# Shaping a minibinder for coatomer subunit zeta-3

The target is coatomer subunit zeta-3 from the grass family, Poaceae: MESCPSVKNILVLDSEGKRVAVKYYSDDWPSLSSKQAFEKSVFAKTQKTSARTEAEIVMFDSYFVVYKFIQDLHFFVTGGDEENELILASVLQGFSEAIDYLLRNKVHRRAALENLDLIFLCLDEVVDGGIVLETDAKAILEKVSGHGLEGSGSLTEQKLSSALATAREHFARSIFS

The starting binder is a three-helix miniprotein of 70 residues: ETRFERALRRYAQELFRALDEAGIFDADRIEQLLLLELEEIGEEYGEPFYEEAEETMEREFDEYLERRRR

In silico complex, binder last:
Amino acid sequence: MESCPSVKNILVLDSEGKRVAVKYYSDDWPSLSSKQAFEKSVFAKTQKTSARTEAEIVMFDSYFVVYKFIQDLHFFVTGGDEENELILASVLQGFSEAIDYLLRNKVHRRAALENLDLIFLCLDEVVDGGIVLETDAKAILEKVSGHGLEGSGSLTEQKLSSALATAREHFARSIFS
Amino acid sequence: ETRFERALRRYAQELFRALDEAGIFDADRIEQLLLLELEEIGEEYGEPFYEEAEETMEREFDEYLERRRR
Repeated sequence: MESCPSVKNILVLDSEGKRVAVKYYSDDWPSLSSKQAFEKSVFAKTQKTSARTEAEIVMFDSYFVVYKFIQDLHFFVTGGDEENELILASVLQGFSEAIDYLLRNKVHRRAALENLDLIFLCLDEVVDGGIVLETDAKAILEKVSGHGLEGSGSLTEQKLSSALATAREHFARSIFS
Repeated sequence: ETRFERALRRYAQELFRALDEAGIFDADRIEQLLLLELEEIGEEYGEPFYEEAEETMEREFDEYLERRRR
């Protein structure tokens, strides 16, 4: 019986395998350490391949992982082995194209970290609770652009950054006083 | 509880308050921000501090998420 596409996670890692942005939709990874173990494993299994022209697929532990590399960032979409890998590839293509455009073709760790609010908005437009919502990069960007017009994510990040700086100062004083 | 652990717990509480005030509720997004803060601690204070900070902040994060579910 055909079922709705179900995504288990979407990962963006840098060229060293460090997390840039992730979303997990499955109870398969109940803890931060289990998520980090999966991220390390996926990176190790894929880093030696060349997934720059076309997306590639790896299968392990009953997972399908479709992935591709754009410049310094590695993009991954994971589903169970019962999923149609072409649907997972469509999610990967739409999301990665949206991110490539969003970062103005400067697809590396620093640029992504400076735009995390927008990247997470893109993730939410693509998949909700594991259910695929949108795979067309243009549509994803239009929806995210609408949120950005009212000065939302970037302003929120600025206020958060200021509060974190204050907290770091308090922490430093507590240690050295 | 050590002086460092107490300072970490207070730091985590300030971080979560800032996230609440910013309206950031996505667990994965908060987790990423936590990991970025841990990187800063490791760079500033060294690996032993990073390992202790990771354990303490993970515990505080799990407790924060549990309180939010109620």

The site has two main parts. The target's C-terminal helical stretch offers a largely hydrophobic surface, including L164, A167, F171 and I175, to the binder's first helix and the end of its second. The rest of the second helix meets a more polar region, where target K18, R19, K23, K35 and R109 lie near exposed strand backbone and the hydrophobic L32.

All structures and binding changes here are computed, and none is confirmed by measurement. Each design is compared with its parent sequence, the best one so far.

## 1. E31S

Binder E31, in helix 2, forms salt bridges with target R19 and K35 and rests against L32. Judged against the parent sequence, E31S confers little change in predicted binding.

Serine keeps the target L32 contact and hydrogen-bonds to R19, which may help offset the lost salt bridges. The parent sequence stays.

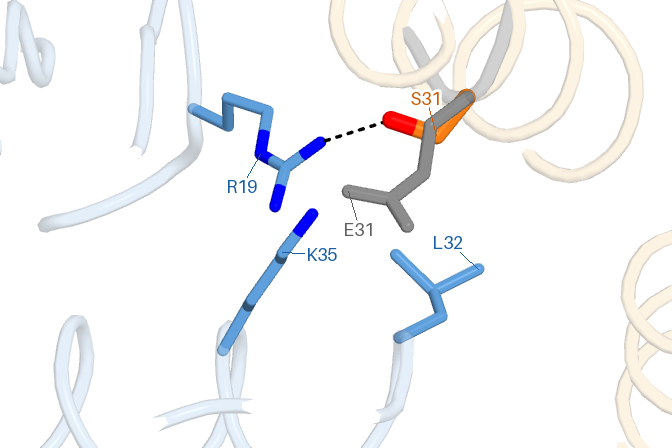
E31S beside target R19, L32 and K35, with the old side chain gray, the new one orange and target residues blue. In every panel, a dashed line is a polar contact in that particular model; a bond that most other predictions lack is treated as absent in the text.

## 2. E31Y

The same binder glutamate, next to target R19, L32 and K35, becomes tyrosine. Should E31Y be made, recognition of the target is predicted to deteriorate sharply.

The binder can no longer be placed reliably. A position that accepts serine may lack room for an aromatic ring, and E31 is retained.

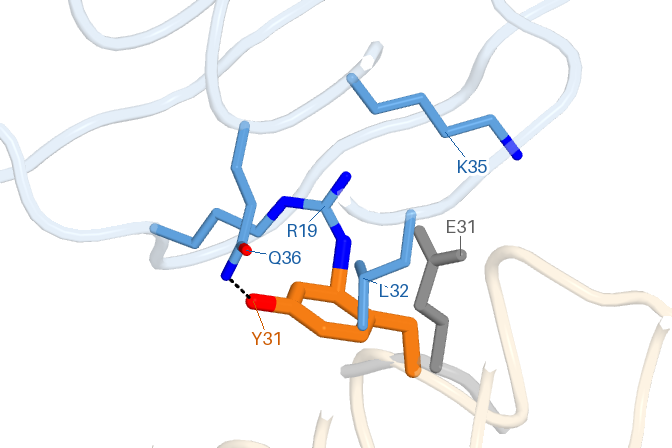
E31Y with target R19, L32, K35 and Q36.

## 3. A18I and E40W

Binder A18, in helix 1, only grazes target L160 and A163, while binder E40, in helix 2, hardly reaches target R168. There is reason to expect that A18I with E40W makes binding much stronger.

The isoleucine nestles against target A163 and L164, and the tryptophan lies against R168 and F171. Binder L33 and I41 also gain contacts, with target L164 and F171 respectively, although binder L15 and L19 lose theirs. Better burial of the hydrophobic helix probably explains the gain, but neither substitution can be credited alone. This design becomes the parent sequence.

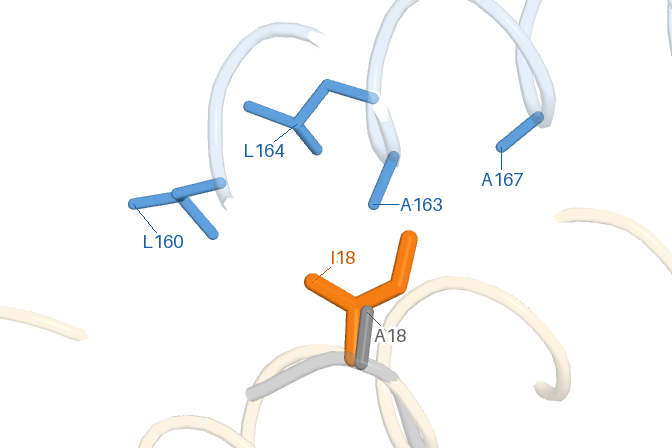
A18I with target L160, A163, L164 and A167.

## 4. E31K

Consider E31K, which reverses the charge of a binder residue now touching target L32 and paired with K35. Relative to the parent sequence, predicted affinity is greatly lowered.

No dependable complex emerges. Lysine's long, positive side chain may be both crowded and repelled near target R19 and K35. The substitution is dropped.

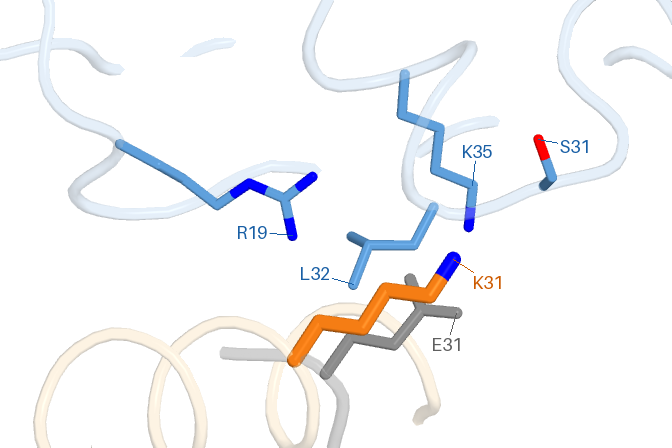
E31K laid onto the parent's pose, with target R19, S31, L32 and K35.

## 5. W40E and T56I

Binder W40 covers target R168 and F171, whereas binder T56, in helix 3, has no consistent target contact. Judged against the parent sequence, W40E with T56I confers greatly diminished binding in the prediction.

The restored glutamate scarcely meets target R168, and binder L33 and Y45 lose contact with target L164 and F171 respectively. Since binder I56 also makes no lasting contact, losing tryptophan is the likelier cause, though an effect on the fold is possible. Neither substitution is kept.

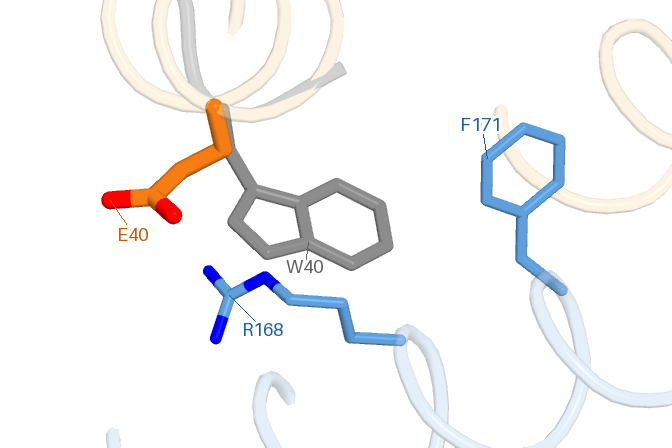
W40E with target R168 and F171.

## 6. Q32N and E39D

In helix 2, binder Q32 leans on target R19 and hydrogen-bonds to the V20 backbone. Binder E39 forms salt bridges with target K18 and R109. Should Q32N and E39D be made, recognition is expected to deteriorate.

Asparagine bonds to the backbone of target V20 and V22 and touches A21 and F120, but aspartate loses both salt bridges. That shorter reach is a plausible cause, although the two effects are not separated. The parent sequence stays.

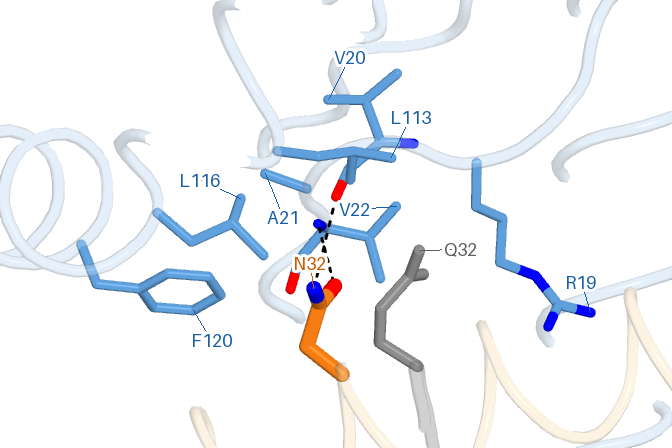
Q32N with target R19, V20, A21, V22, L113, L116 and F120.

## 7. L35S

Binder L35, in helix 2, sits against target R19 and L32. There is reason to expect that L35S makes binding much weaker.

Serine only brushes target R19 and Q36. Leucine probably shields target L32 and the nonpolar stem of R19 from water, which a small polar side chain cannot do. The leucine stays.

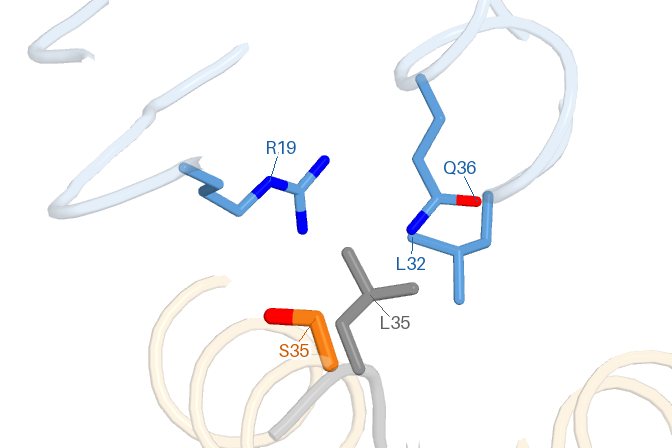
L35S with target R19, L32 and Q36.

## 8. I18V and E37A

Consider I18V with E37A. Binder I18 contacts target A163 and L164, and binder E37, in helix 2, forms a salt bridge with target R168. Relative to the parent sequence, predicted affinity is about the same.

Valine preserves both hydrophobic contacts, while alanine gives up the salt bridge. That bridge may contribute little, as is common for exposed ion pairs, unless the substitutions offset each other. Neither is carried forward.

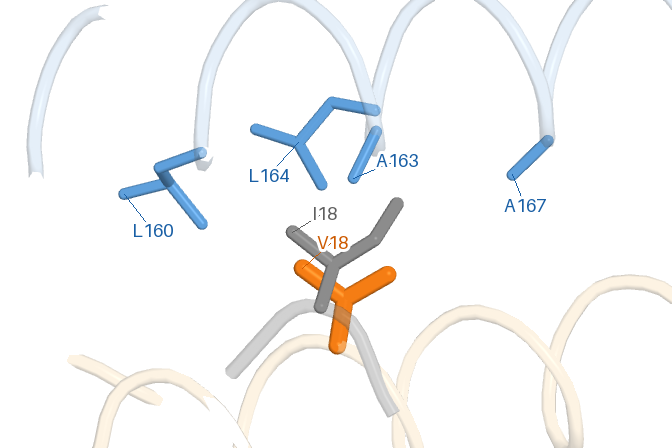
I18V with target L160, A163, L164 and A167.

## 9. E14D

Binder E14, in helix 1, touches target A167 and H170 and hydrogen-bonds to the histidine. Judged against the parent sequence, E14D confers essentially no change in modelled binding.

The shorter aspartate only skims both residues, suggesting that these contacts add little. The parent sequence stays.

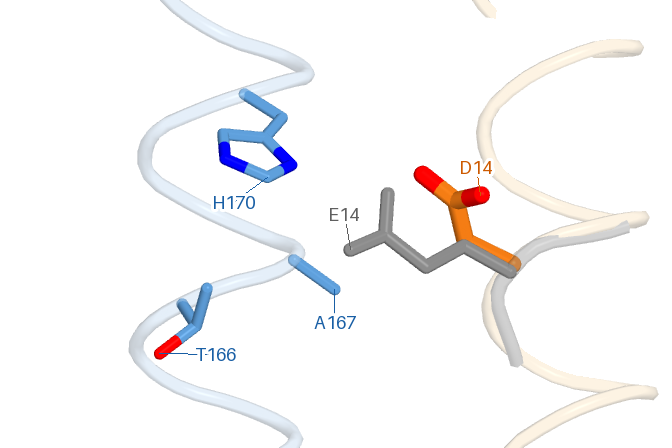
E14D with target T166, A167 and H170.

## 10. E31R

Arginine replaces binder E31, the neighbour of target L32 and salt-bridge partner of K35. Should E31R be made, recognition is predicted to deteriorate severely.

The modelled pose is too uncertain to give contacts. With serine tolerated and tyrosine, lysine and arginine all disfavored, size seems the shared problem, perhaps compounded by positive charge in the last two. The glutamate remains.

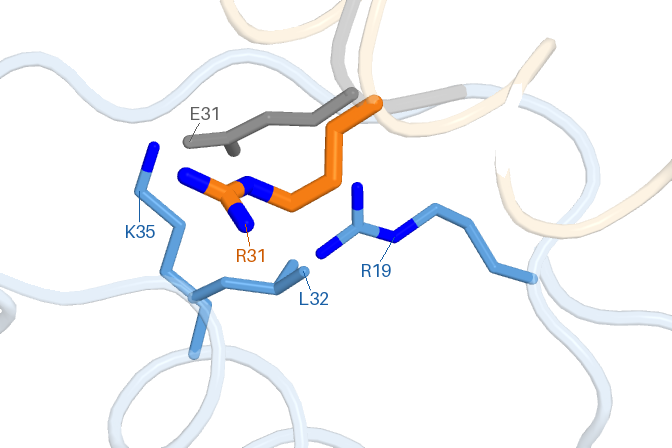
E31R laid onto the parent's pose, with target R19, L32 and K35.

## 11. Y11F

Binder Y11, in helix 1, lies across target A167, R168 and F171. There is reason to expect that Y11F makes binding stronger.

Phenylalanine keeps the same neighbours. The tyrosine hydroxyl has no modelled hydrogen bond to the target, so removing it may spare the cost of burying an unpaired polar group. This design becomes the parent sequence.

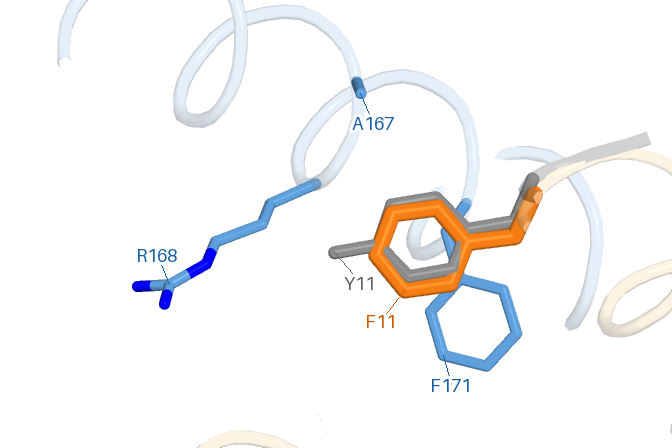
Y11F with target A167, R168 and F171.

## 12. R3K and D28S

Consider R3K with D28S. Binder R3, in helix 1, touches target I175 and hydrogen-bonds to the S177 backbone. Binder D28, early in helix 2, contacts target V22 and K23, bonds to the Y24 backbone and forms a salt bridge with K35. Relative to the parent sequence, computed affinity is greatly lowered.

Lysine keeps the bond to target S177 but loses I175, while serine retains only glancing contacts. Losing the aspartate looks more damaging, though this pair cannot establish that. Both substitutions are dropped.

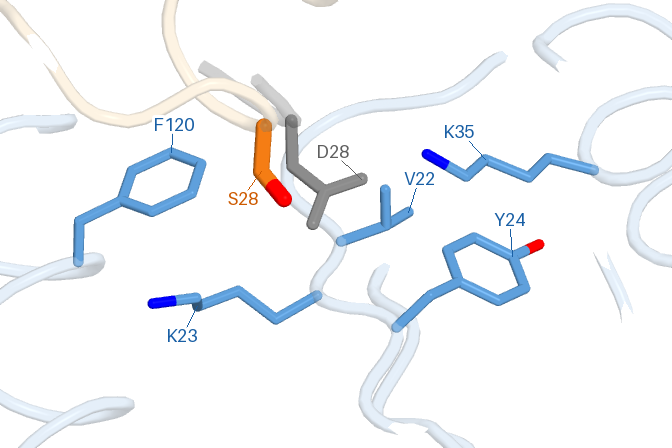
D28S with target V22, K23, Y24, K35 and F120.

## 13. E58D

Binder E58, in helix 3, sits at the fringe of the interface near target L32 and Q36. Judged against the parent sequence, E58D is predicted to confer diminished binding.

Aspartate still grazes target L32. Elsewhere, binder L33 loses target L164 and binder E31 gains a salt bridge with target R19. These contacts do not clearly explain the result. The parent sequence stays.

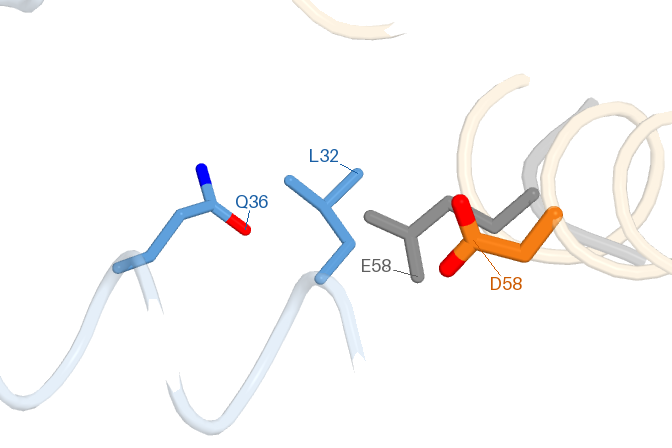
E58D with target L32 and Q36.

## 14. Y45M

Binder Y45, at the end of helix 2, rests on target F171 and I175. Should Y45M be made, recognition is expected to continue largely unaltered.

Methionine keeps both contacts and also reaches target F176, so a flexible hydrophobic chain can apparently stand in for the ring. The substitution is not carried forward.

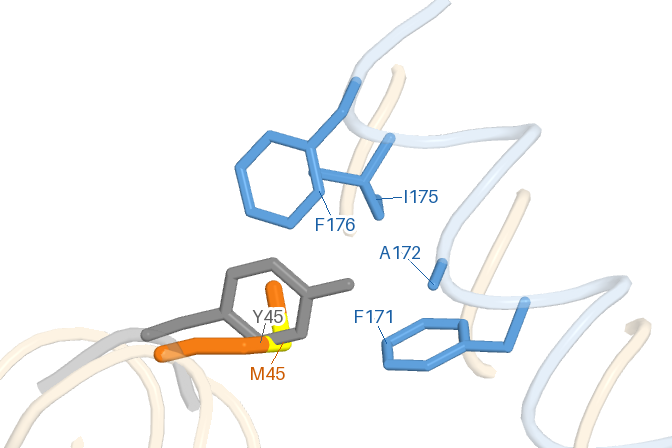
Y45M with target F171, A172, I175 and F176.

## 15. E54L and E58D

In the binder's third helix, E54 makes no persistent target contact, and E58 lies just within reach of target L32 and Q36. There is reason to expect that E54L with E58D makes binding weaker.

The new leucine meets target L32, which the aspartate only skims. Binder I18 and L33 lose target L164, however, and binder D28 loses its bond to target Y24. E58D is also unfavorable alone, and the added hydrophobic contact apparently fails to compensate. Neither substitution is kept.

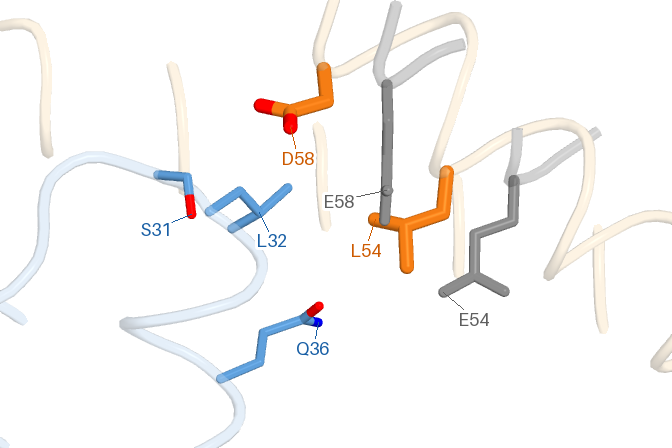
E54L and E58D with target S31, L32 and Q36.

## 16. D28V

Consider D28V. This binder aspartate sits against target V22 and K23, linking the Y24 backbone and the K35 charge. Relative to the parent sequence, predicted affinity is sharply lowered.

No trustworthy pose is found. Valine's side chain can supply neither polar interaction, and its branched shape is poorly suited to the start of a helix. This supports the idea that losing the aspartate also matters in design 12. The parent sequence stays.

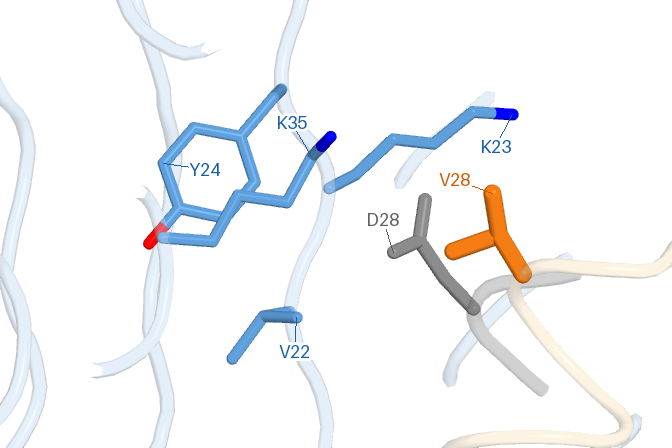
D28V with target V22, K23, Y24 and K35.

## The resulting binder

Design 11 is the best overall, carrying Y11F, A18I and E40W. Its interface is confidently modelled, and it is predicted to bind far better than the starting design.

Its sequence is: ETRFERALRRFAQELFRILDEAGIFDADRIEQLLLLELEWIGEEYGEPFYEEAEETMEREFDEYLERRRR

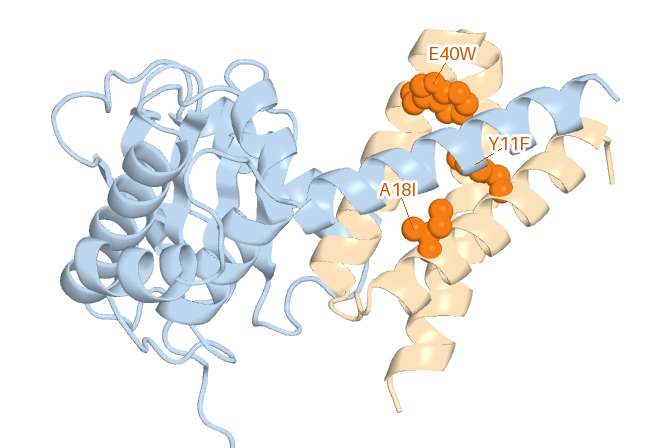
The final complex, with the target pale blue, the binder pale orange and the side chains changed by Y11F, A18I and E40W as orange spheres.

## What this target wants from a binder

The predictions favor hydrophobic coverage of the target helix from A163 to I175. That means phenylalanine over tyrosine at binder position 11, and a branched nonpolar residue at 18 together with tryptophan at 40. Binder F4, A7, L8 and I41 also surround target F171, though none is varied here, and binder position 45 accepts tyrosine or methionine.

In the polar region, they favor aspartate at binder position 28, engaging the target's Y24 backbone and K35, and leucine at binder position 35, covering target R19 and L32. Binder position 31 suits glutamate or serine. Binder Q32 and E39 fare better as a pair than their shorter counterparts, and glutamate is preferred at 58 for unclear reasons. The polar contacts of binder E14 and E37 appear more dispensable.

The changes to avoid in the binder, according to the predictions, are bulky or positive residues at 31, removal of the carboxylate at 28, a small polar residue at 35 and, probably, a return to glutamate at 40.